Nanobody design against a CARD domain-containing protein

The target is a CARD domain-containing protein from the fish Astyanax mexicanus, possibly a single domain of it. The site is a mostly helical surface that mixes charged and hydrophobic side chains, and the binder is a 116-residue nanobody.

Target sequence: LPGSPGREPLNCRDESFVDRNRAELVQRVSSVMPLADVLMSRGMLKNEPYSEIQAERTSQAKMRALFRFLKGRNQKVAFFHALKKNEPFLVEELEGERSTN

Starting nanobody: QVQLVESGGGLVQPRGSLRLSCAASGFVDSIRATSWYRQAPGKEREMVSTIYSKSGKRNYSDSVKGRFTISRDNAKNTVYLHMNSLKPEDTAVYYCNAYLRGEKPWGQGTQVTVSS

Backbone model:
């Protein structure tokens, strides 16, 4: 076949975004439960992890708890799409920072 | 090149209200978003609310949703946090933080104390 598509397939790029920006997402995502709701509705987050996230008092603690359960590529991609829908400006900013180094 | 000054903190009774101000000076057109954080003694600084400059979108943490409102006065380059239905758990130093390309300047903080 002619040359590969870009160096990062879309799902790999979305997963990489989540992994690279963990610390910034912990500090800047203000409303975490809508993200957890999307994951749960898609069967990617079960009742016990959801309850652990919900029980945390701060957005930072909720994000840390969510990341403990976000293990697979499909979960990270779903998280990225939910994040982009709920925090589009944050996503745009963090993608721009990657672009500028 | 951007300085932020918080004001408006004080002592208030439970269920009371306060308005905090975050006045920006310097290269203010470069600010992309302004956030309020708060920090109680011995605790991590926690996100409270964010307003995005371009879209005007406002986000709130679950602990303040429905009680606090963030707003912006473009003529004064000032972001406000309108705090209603205050609880003792809201006692903290409140900081504003601006997001610019390459910089995230912070203010010095303003103390809010809600008597128990």
């Amino acid at each position: 076949l002619p040359g590969s598509p870009g160096r990062e397939p879309l799902n790999c790029r979305d997963e990489s975004f989540v992994d690279r920006n963990r610390a910034e997402l912990v500090q800047r995502v203000s409303s975490v439960m809508p993200l957890a709701d999307v994951l749960m509705s898609r069967g990617m987050l079960k009742n016990e992890p959801y309850s652990e996230i919900q029980a945390e008092r701060t957005s930072q603690a909720k994000m840390r708890a969510l990341f403990r359960f976000l293990k697979g590529r499909n979960q990270k991609v779903a998280f990225f799409h939910a994040l982009k829908k709920n925090e589009p400006f944050l996503v745009e900013e963090l993608e721009g920072e990657r672009s500028t180094n | 090149q951007v300085q932020l000054v918080e004001s408006g903190g004080g002592l208030v009774q439970p269920r009371g209200s306060l308005r905090l101000s975050c006045a920006a000076s310097g290269f203010v057109d470069s600010i992309r978003a302004t956030s309020w954080y708060r920090q109680a003694p011995g605790k991590e600084r926690e996100m409270v609310s964010t307003i995005y400059s371009k879209s005007g979108k406002r986000n709130y943490s679950d602990s303040v949703k429905g009680r606090f409102t963030i707003s912006r006065d473009n003529a004064k380059n000032t972001v406000y946090l309108h705090m209603n239905s205050l609880k003792p758990e809201d006692t903290a130093v409140y900081y504003c933080n601006a997001y610019l390309r390459g910089e995230k300047p912070w203010g010095q903080g303003t103390q809010v104390t809600v008597s128990s």

Numbering runs sequentially along each chain, with no antibody scheme. All structures and binding effects here are computed, so experiments could show something different. Each round changes the parent, meaning the best design so far, and is compared with it.

At the start, the nanobody's framework lies against target Gln27, Arg28, Ser30, Ser31, Gln60 and Arg64. Its CDR2 loop meets target Glu87 and Phe89, while CDR3 reaches Glu24 and Arg28.

Round 1. Arg32→Tyr in CDR1, Asn59→Glu in CDR2 and Tyr99→Lys in CDR3 together score far below the parent. Before, Arg32 grazes target Glu93, Asn59 hydrogen-bonds to target Glu87, and Tyr99 rests on target Arg28. Afterwards the nanobody has no reliable placement. Glu59 could repel Glu87, but the changes cannot be judged separately.

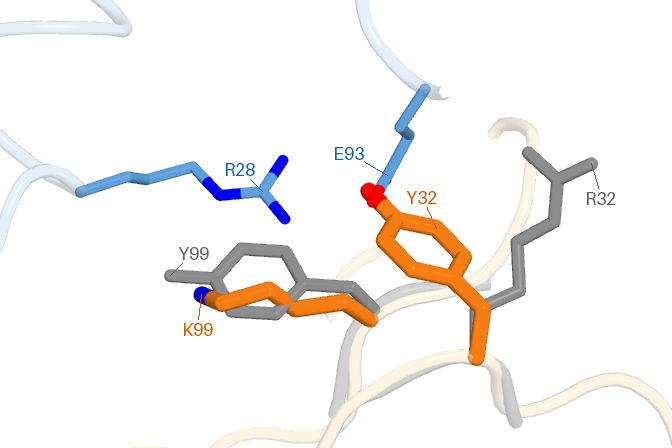
Arg32→Tyr and Tyr99→Lys overlaid on the parent's pose near target Arg28 and Glu93, with old side chains gray, new ones orange and target residues blue. Here and below, any dashes link polar atoms that lie close in one sampled model; a bond that most other predictions lack is treated as absent in the text.

Round 2. With Thr34→Gln in CDR1, predicted affinity is far lower. Thr34 has no lasting contact with the target, yet the variant cannot be placed with confidence. The contacts offer no explanation, though the longer side chain might disturb the nanobody's own packing.

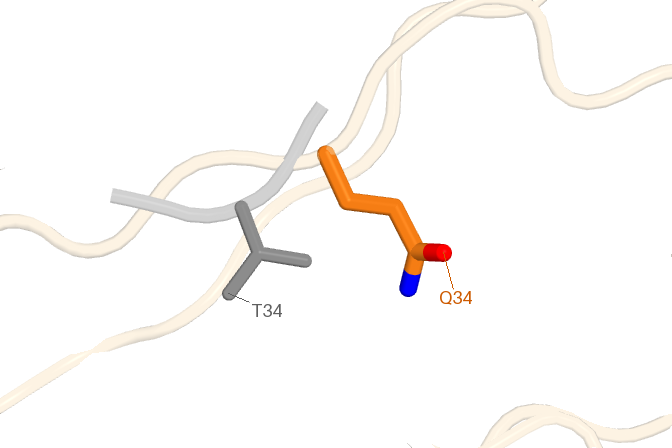
Thr34→Gln, with no target residue near enough to draw.

Round 3. Arg101→Ser in CDR3 scores far below the parent. Arg101 only brushes target Gly96 and Thr100, and with serine the binding pose becomes uncertain. Losing a positive charge near an acidic surface may matter more than those faint contacts suggest.

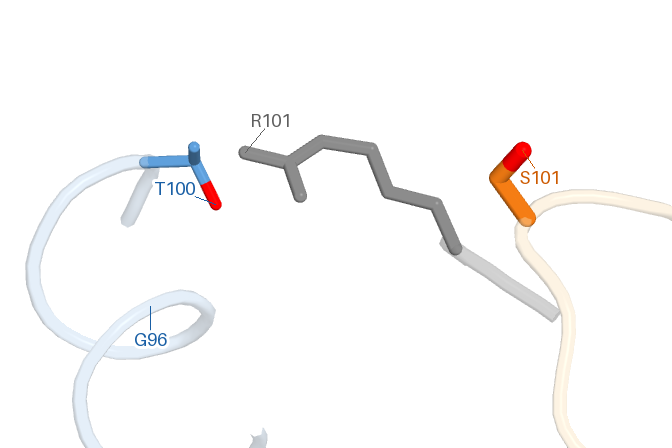
Arg101→Ser on the parent's pose, beside target Gly96 and Thr100.

Round 4. Tyr52→Phe and Lys54→Ala in CDR2, with Tyr99→Arg in CDR3, give a far lower predicted affinity. In the parent, Tyr52 lies on target Phe89, Tyr99 lies on target Arg28, and Lys54 has no regular partner. No dependable complex emerges for the variant, so the responsible change is unknown.

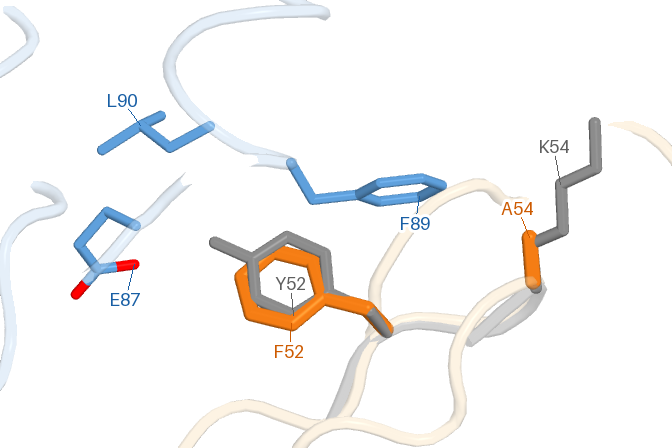
Tyr52→Phe and Lys54→Ala on the parent's pose, with target Glu87, Phe89 and Leu90.

Round 5. Ala33→Ser in CDR1, with Tyr99→Arg and Leu100→Ala in CDR3, scores above the parent and replaces it. Ser33 hydrogen-bonds to target Glu93, where alanine had no steady contact. Arg99 still leans on target Arg28, despite their like charges, and now packs against Glu93 and forms salt bridges with target Glu24, Glu93 and Glu97. Binder Lys104 also pairs with Glu97, while position 100 stays without a partner. Matching this acidic cluster plausibly drives the gain, although no change is isolated. Arg99 also appeared in round 4, so its companions evidently matter.

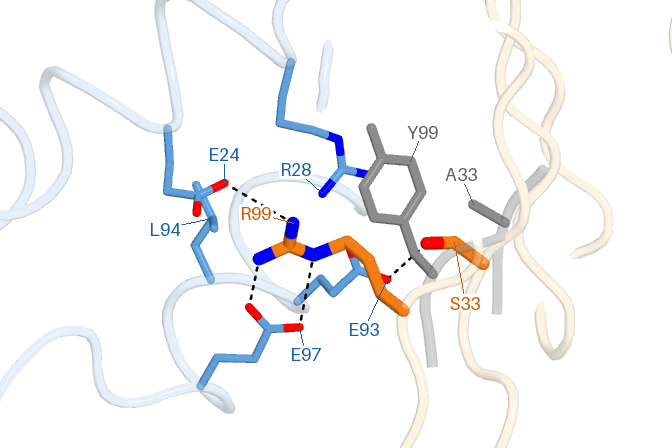
Tyr99→Arg and Ala33→Ser among target Glu24, Arg28, Glu93, Leu94 and Glu97.

Round 6. After Arg99→Glu in CDR3, the design scores far below its new parent. The salt bridges to target Glu24, Glu93 and Glu97 give way to an unresolved pose. A carboxylate among these glutamates would probably be repelled, outweighing any attraction to target Arg28.

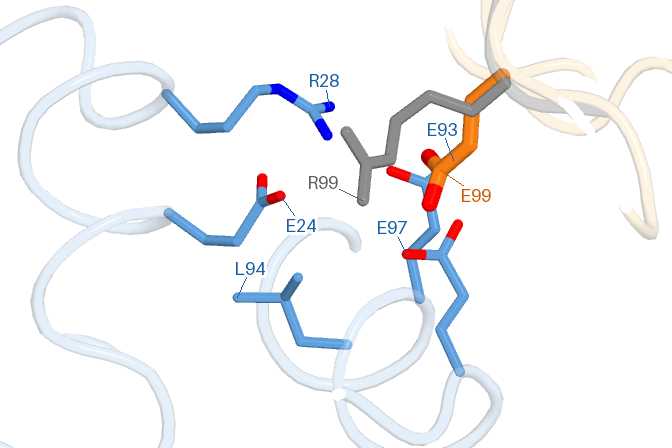
Arg99→Glu on the parent's pose, with target Glu24, Arg28, Glu93 and Glu97.

Round 7. Tyr52→Phe, Ser55→Thr and Lys57→Tyr, all in CDR2, leave predicted affinity far lower. Each original residue sits against target Phe89, and Tyr52 also touches Leu90. The variant finds no convincing orientation. Added bulk around Phe89 or the missing tyrosine hydroxyl could be responsible.

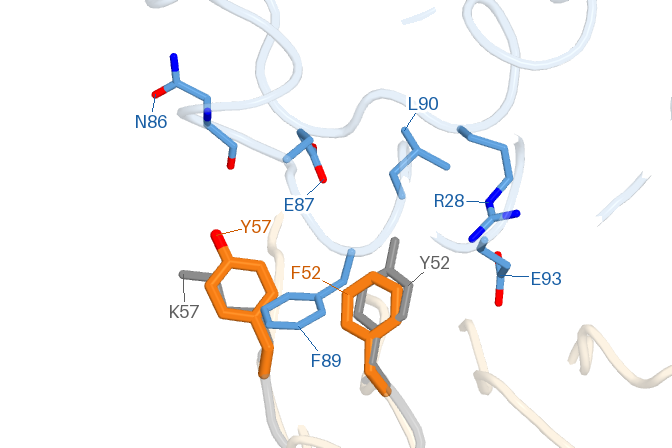
Tyr52→Phe and Lys57→Tyr on the parent's pose, around target Glu87, Phe89 and Leu90.

Round 8. Lys57→His in CDR2 scores above the parent and is carried forward. Both side chains pack against target Phe89, but a compact, largely neutral ring may suit that aromatic surface better than a flexible, charged chain. Nearby, binder Tyr52 gains a hydrogen bond to target Arg28 and packing against Glu93, and binder Asn59 gains a hydrogen bond to target Ser30. In exchange, binder Met47 and Arg99 stop packing on Arg28, and binder Tyr37 loses its hydrogen bond to the target's Gln27 backbone.

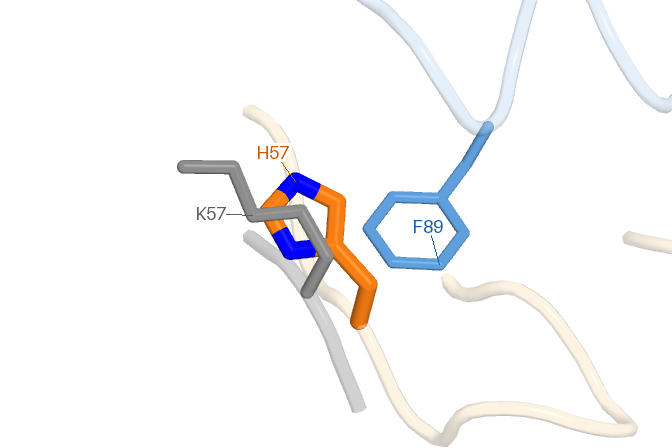
Lys57→His beside target Phe89.

Round 9. Thr50→Val and Ser55→Tyr in CDR2, plus Gly102→Thr in CDR3, score far below the parent. Beforehand, Thr50 skims target Arg28, Ser55 packs against target Phe89, and Gly102 holds no stable contact. The new pose is too uncertain to read. Tyrosine may crowd Phe89, or replacing glycine may strain CDR3.

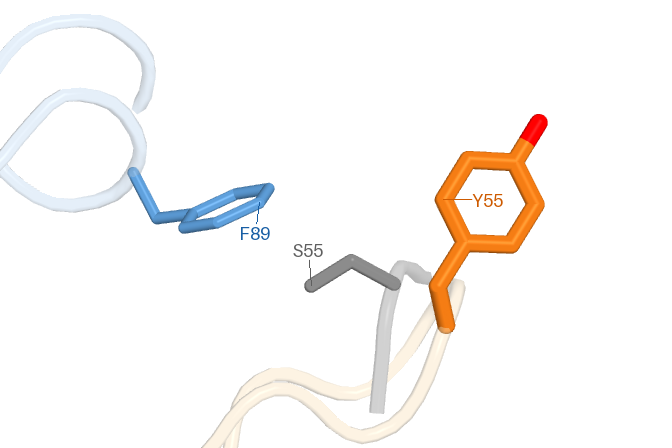
Ser55→Tyr on the parent's pose, next to target Phe89.

Round 10. For Arg32→Asn and Ser33→Gly in CDR1 with Ser55→Leu in CDR2, predicted affinity is far lower. The parent's Arg32 lightly touches target Glu93, Gly96 and Thr100, its Ser33 bonds to Glu93, and its Ser55 meets Phe89. No trustworthy complex is modelled afterwards. Glycine removes the hydroxyl that bonded to Glu93, but the lost charge or bulkier leucine could also contribute.

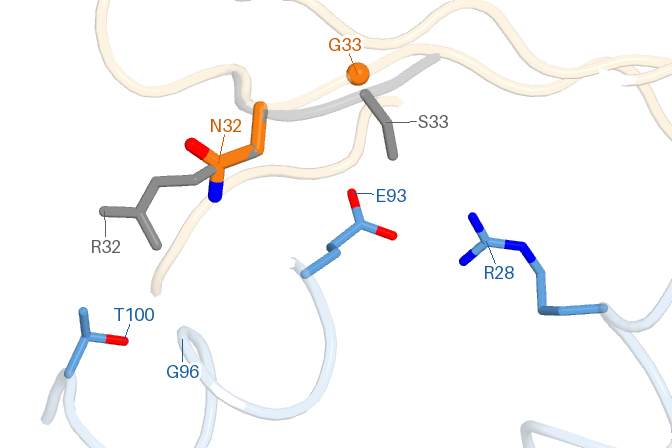
Arg32→Asn and Ser33→Gly on the parent's pose, with target Arg28, Glu93, Gly96 and Thr100.

Round 11. With Lys54→Pro in CDR2, predicted affinity is higher, and the variant becomes the parent. Neither residue makes a steady contact with the target, so contacts do not explain the gain. Proline restricts the backbone and may hold the loop in a shape that suits target Phe89.

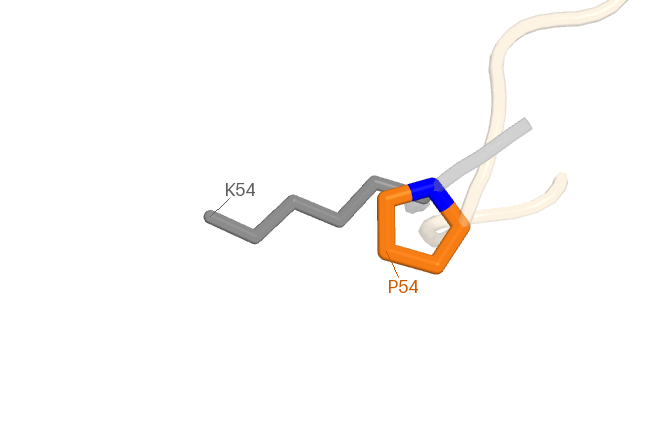
Lys54→Pro, with no target residue within drawing range.

Round 12. Tyr52→Phe and Asn59→Gln in CDR2, with Arg99→Ser in CDR3, score far below the parent. Phe52 stays on target Phe89 and Leu90 but loses the hydrogen bond to Arg28 and the packing on Glu93. Gln59 preserves the bonds to target Ser30 and Glu87. Ser99 hydrogen-bonds to target Glu93 and Glu97, but the arginine's salt bridges are gone. New contacts from binder Arg32 to target Glu93 and Gly96, and from Ser33 to Arg28, apparently cannot offset the losses at 52 and 99.

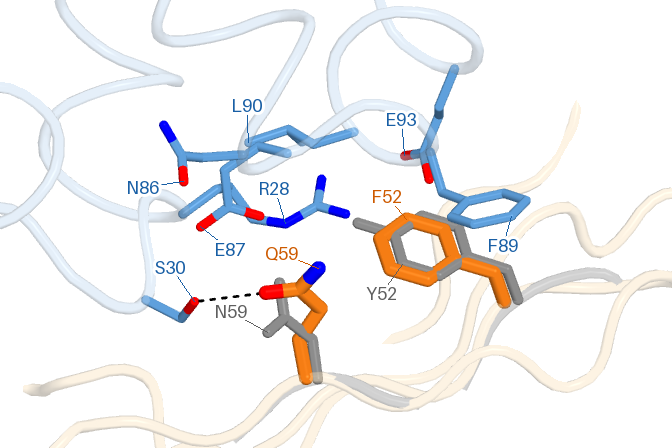
Tyr52→Phe and Asn59→Gln with target Arg28, Ser30, Glu87, Phe89, Leu90 and Glu93.

Round 13. Arg99→Gly in CDR3 scores below the parent. Glycine forms no salt bridges and hardly reaches target Glu93. Binder Tyr52 also lets go of target Arg28 and Glu93, although binder Ser33 picks up a hydrogen bond to Arg28 and Arg32 settles against Glu93. This single change supports the view that arginine contributes at 99.

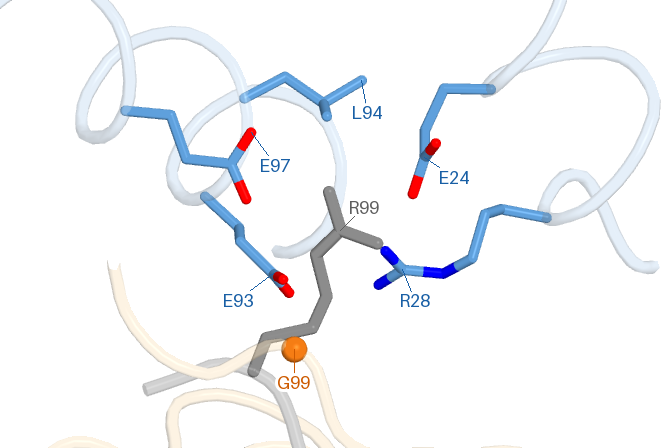
Arg99→Gly facing target Glu24, Arg28, Glu93 and Glu97.

Round 14. Ser33→Asn in CDR1 makes predicted affinity far lower. Asparagine keeps the hydrogen bond to target Glu93, but binder Tyr52 loses its hold on target Arg28 and Glu93, and binder Lys43 comes near the like-charged target Arg57. The larger side chain may displace Tyr52, so preserving one bond seems insufficient.

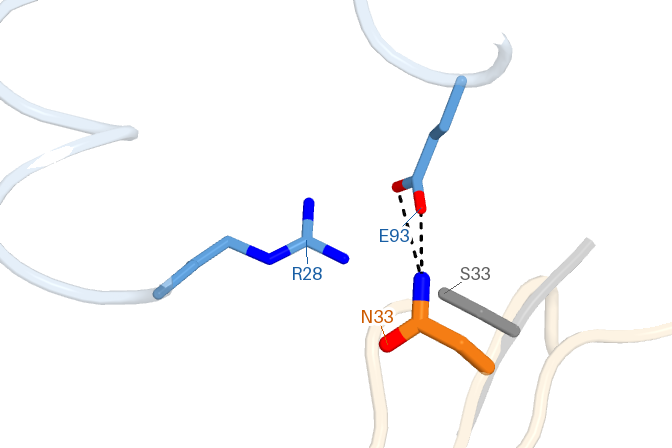
Ser33→Asn near target Arg28 and Glu93.

Round 15. Arg32→Ser and Ser33→Thr in CDR1, with Tyr52→Phe in CDR2, score far below the parent. All of the original residues touch target Glu93, and Tyr52 also engages Arg28, Phe89 and Leu90. The variant has no well-defined binding mode. Every design with Phe52 has scored far below its parent, which points to the hydroxyl, though other changes always accompany it.

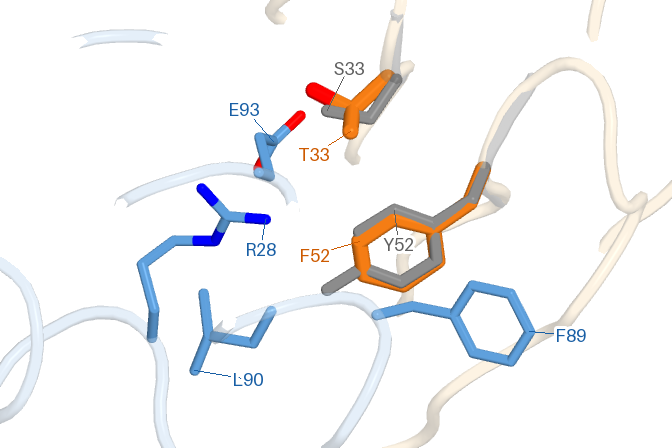
Tyr52→Phe and Ser33→Thr on the parent's pose, with target Arg28, Phe89, Leu90 and Glu93.

Round 16. Predicted affinity with Arg99→Gln in CDR3 is far lower. Glutamine packs against target Arg28 and Glu93 but cannot form the arginine's salt bridges. Binder Tyr52 again loses Arg28 and Glu93, while binder Ser33 bonds to Arg28 and Lys104 pairs with target Glu24. A long polar side chain seems a poor substitute for arginine, but why it fares worse than glycine is unclear.

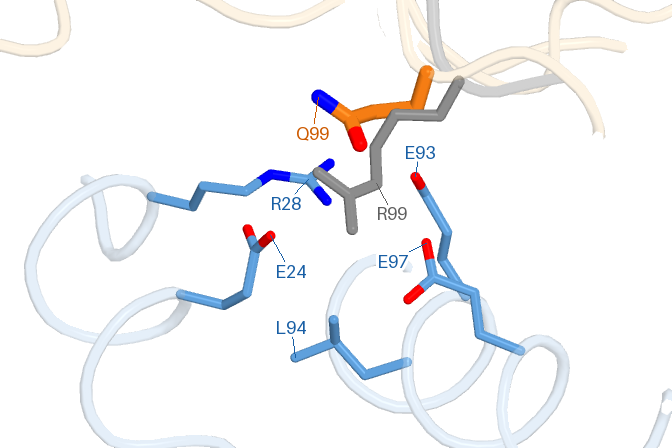
Arg99→Gln among target Glu24, Arg28, Glu93 and Glu97.

Round 17. Ser35→Tyr in CDR1 scores below the parent. Serine scarcely meets target Arg28, whereas tyrosine packs against it and hydrogen-bonds to it. Binder Ser33 also gains a bond to Arg28, but Tyr52 loses its own, and framework Glu44 and Asp62 stop packing on target Gln60 and Ser31, respectively. The ring appears to gain local contact at the expense of the wider fit.

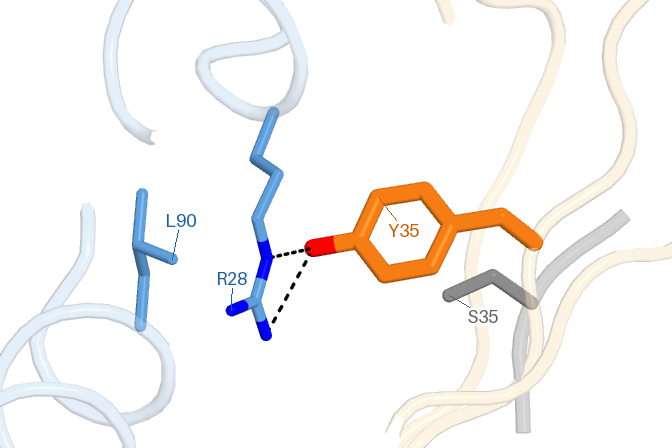
Ser35→Tyr beside target Arg28 and Leu90.

Round 18. With Ser35→Gly in CDR1, predicted affinity is lower. The slight contact with target Arg28 disappears, and binder Lys104 gains a salt bridge to target Glu24. These shifts hardly explain the drop. As both larger and smaller residues score below serine, it may support the local structure without crowding it.

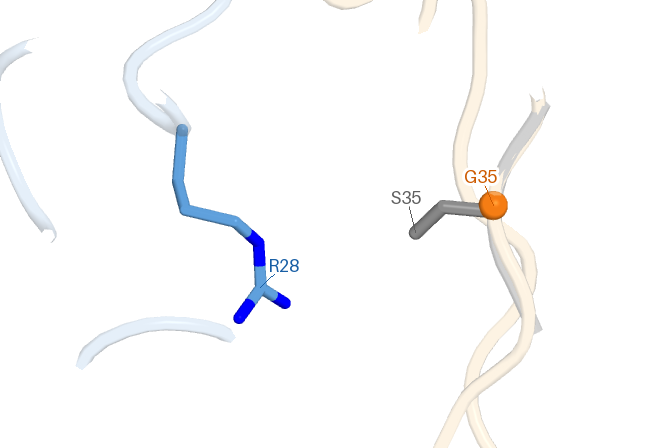
Ser35→Gly near target Arg28.

Round 19. Arg32→Lys in CDR1, with His57→Lys and Arg58→Thr in CDR2, scores far below the parent. Position 32 still grazes target Glu93, position 57 still packs on target Phe89, and position 58 remains without a partner. Binder Tyr52 loses its packing against Glu93. Undoing round 8 plausibly accounts for some of the drop, but the other changes may share in it.

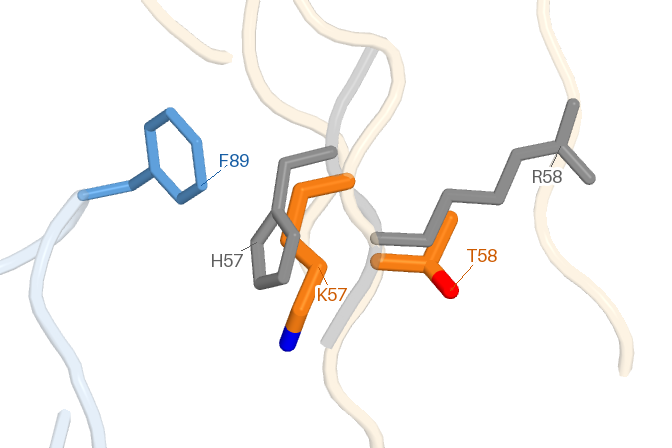
His57→Lys and Arg58→Thr, with target Phe89.

The best design comes from round 11 and carries Ala33→Ser, Lys54→Pro, Lys57→His, Tyr99→Arg and Leu100→Ala. It scores far above the starting nanobody, and its interface is predicted with confidence.

Final nanobody: QVQLVESGGGLVQPRGSLRLSCAASGFVDSIRSTSWYRQAPGKEREMVSTIYSPSGHRNYSDSVKGRFTISRDNAKNTVYLHMNSLKPEDTAVYYCNARARGEKPWGQGTQVTVSS

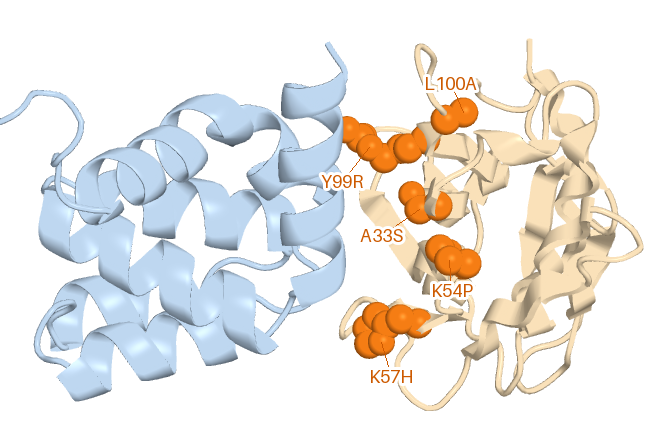
The final complex, with the target pale blue, the binder pale orange and side chains that differ from the start as orange spheres.

The predictions favor a binder that answers the target's acidic cluster of Glu24, Glu93 and Glu97 with arginine at 99, and offers Glu93 a small hydrogen-bonding serine at 33. Around target Phe89 and Leu90, they favor tyrosine at 52, whose hydroxyl can reach target Arg28, alongside serine at 55 and histidine at 57. Proline at 54 helps without a steady contact. Binder Asn59 supplies hydrogen bonds to target Ser30 and Glu87. The framework completes the modelled interface: Glu44 pairs with target Arg64, the Arg45 backbone bonds to Gln60, Met47 rests on Ser30, and Asp62 bonds to Ser31.

The predictions disfavor acidic or neutral replacements for binder Arg99, asparagine at 33, and tyrosine or glycine at 35. Binder Thr34 and Arg101 are best kept despite their scant contact. Phenylalanine at 52, larger residues at 55 and replacements for Arg32 also look unfavorable, though that evidence comes only from combined changes.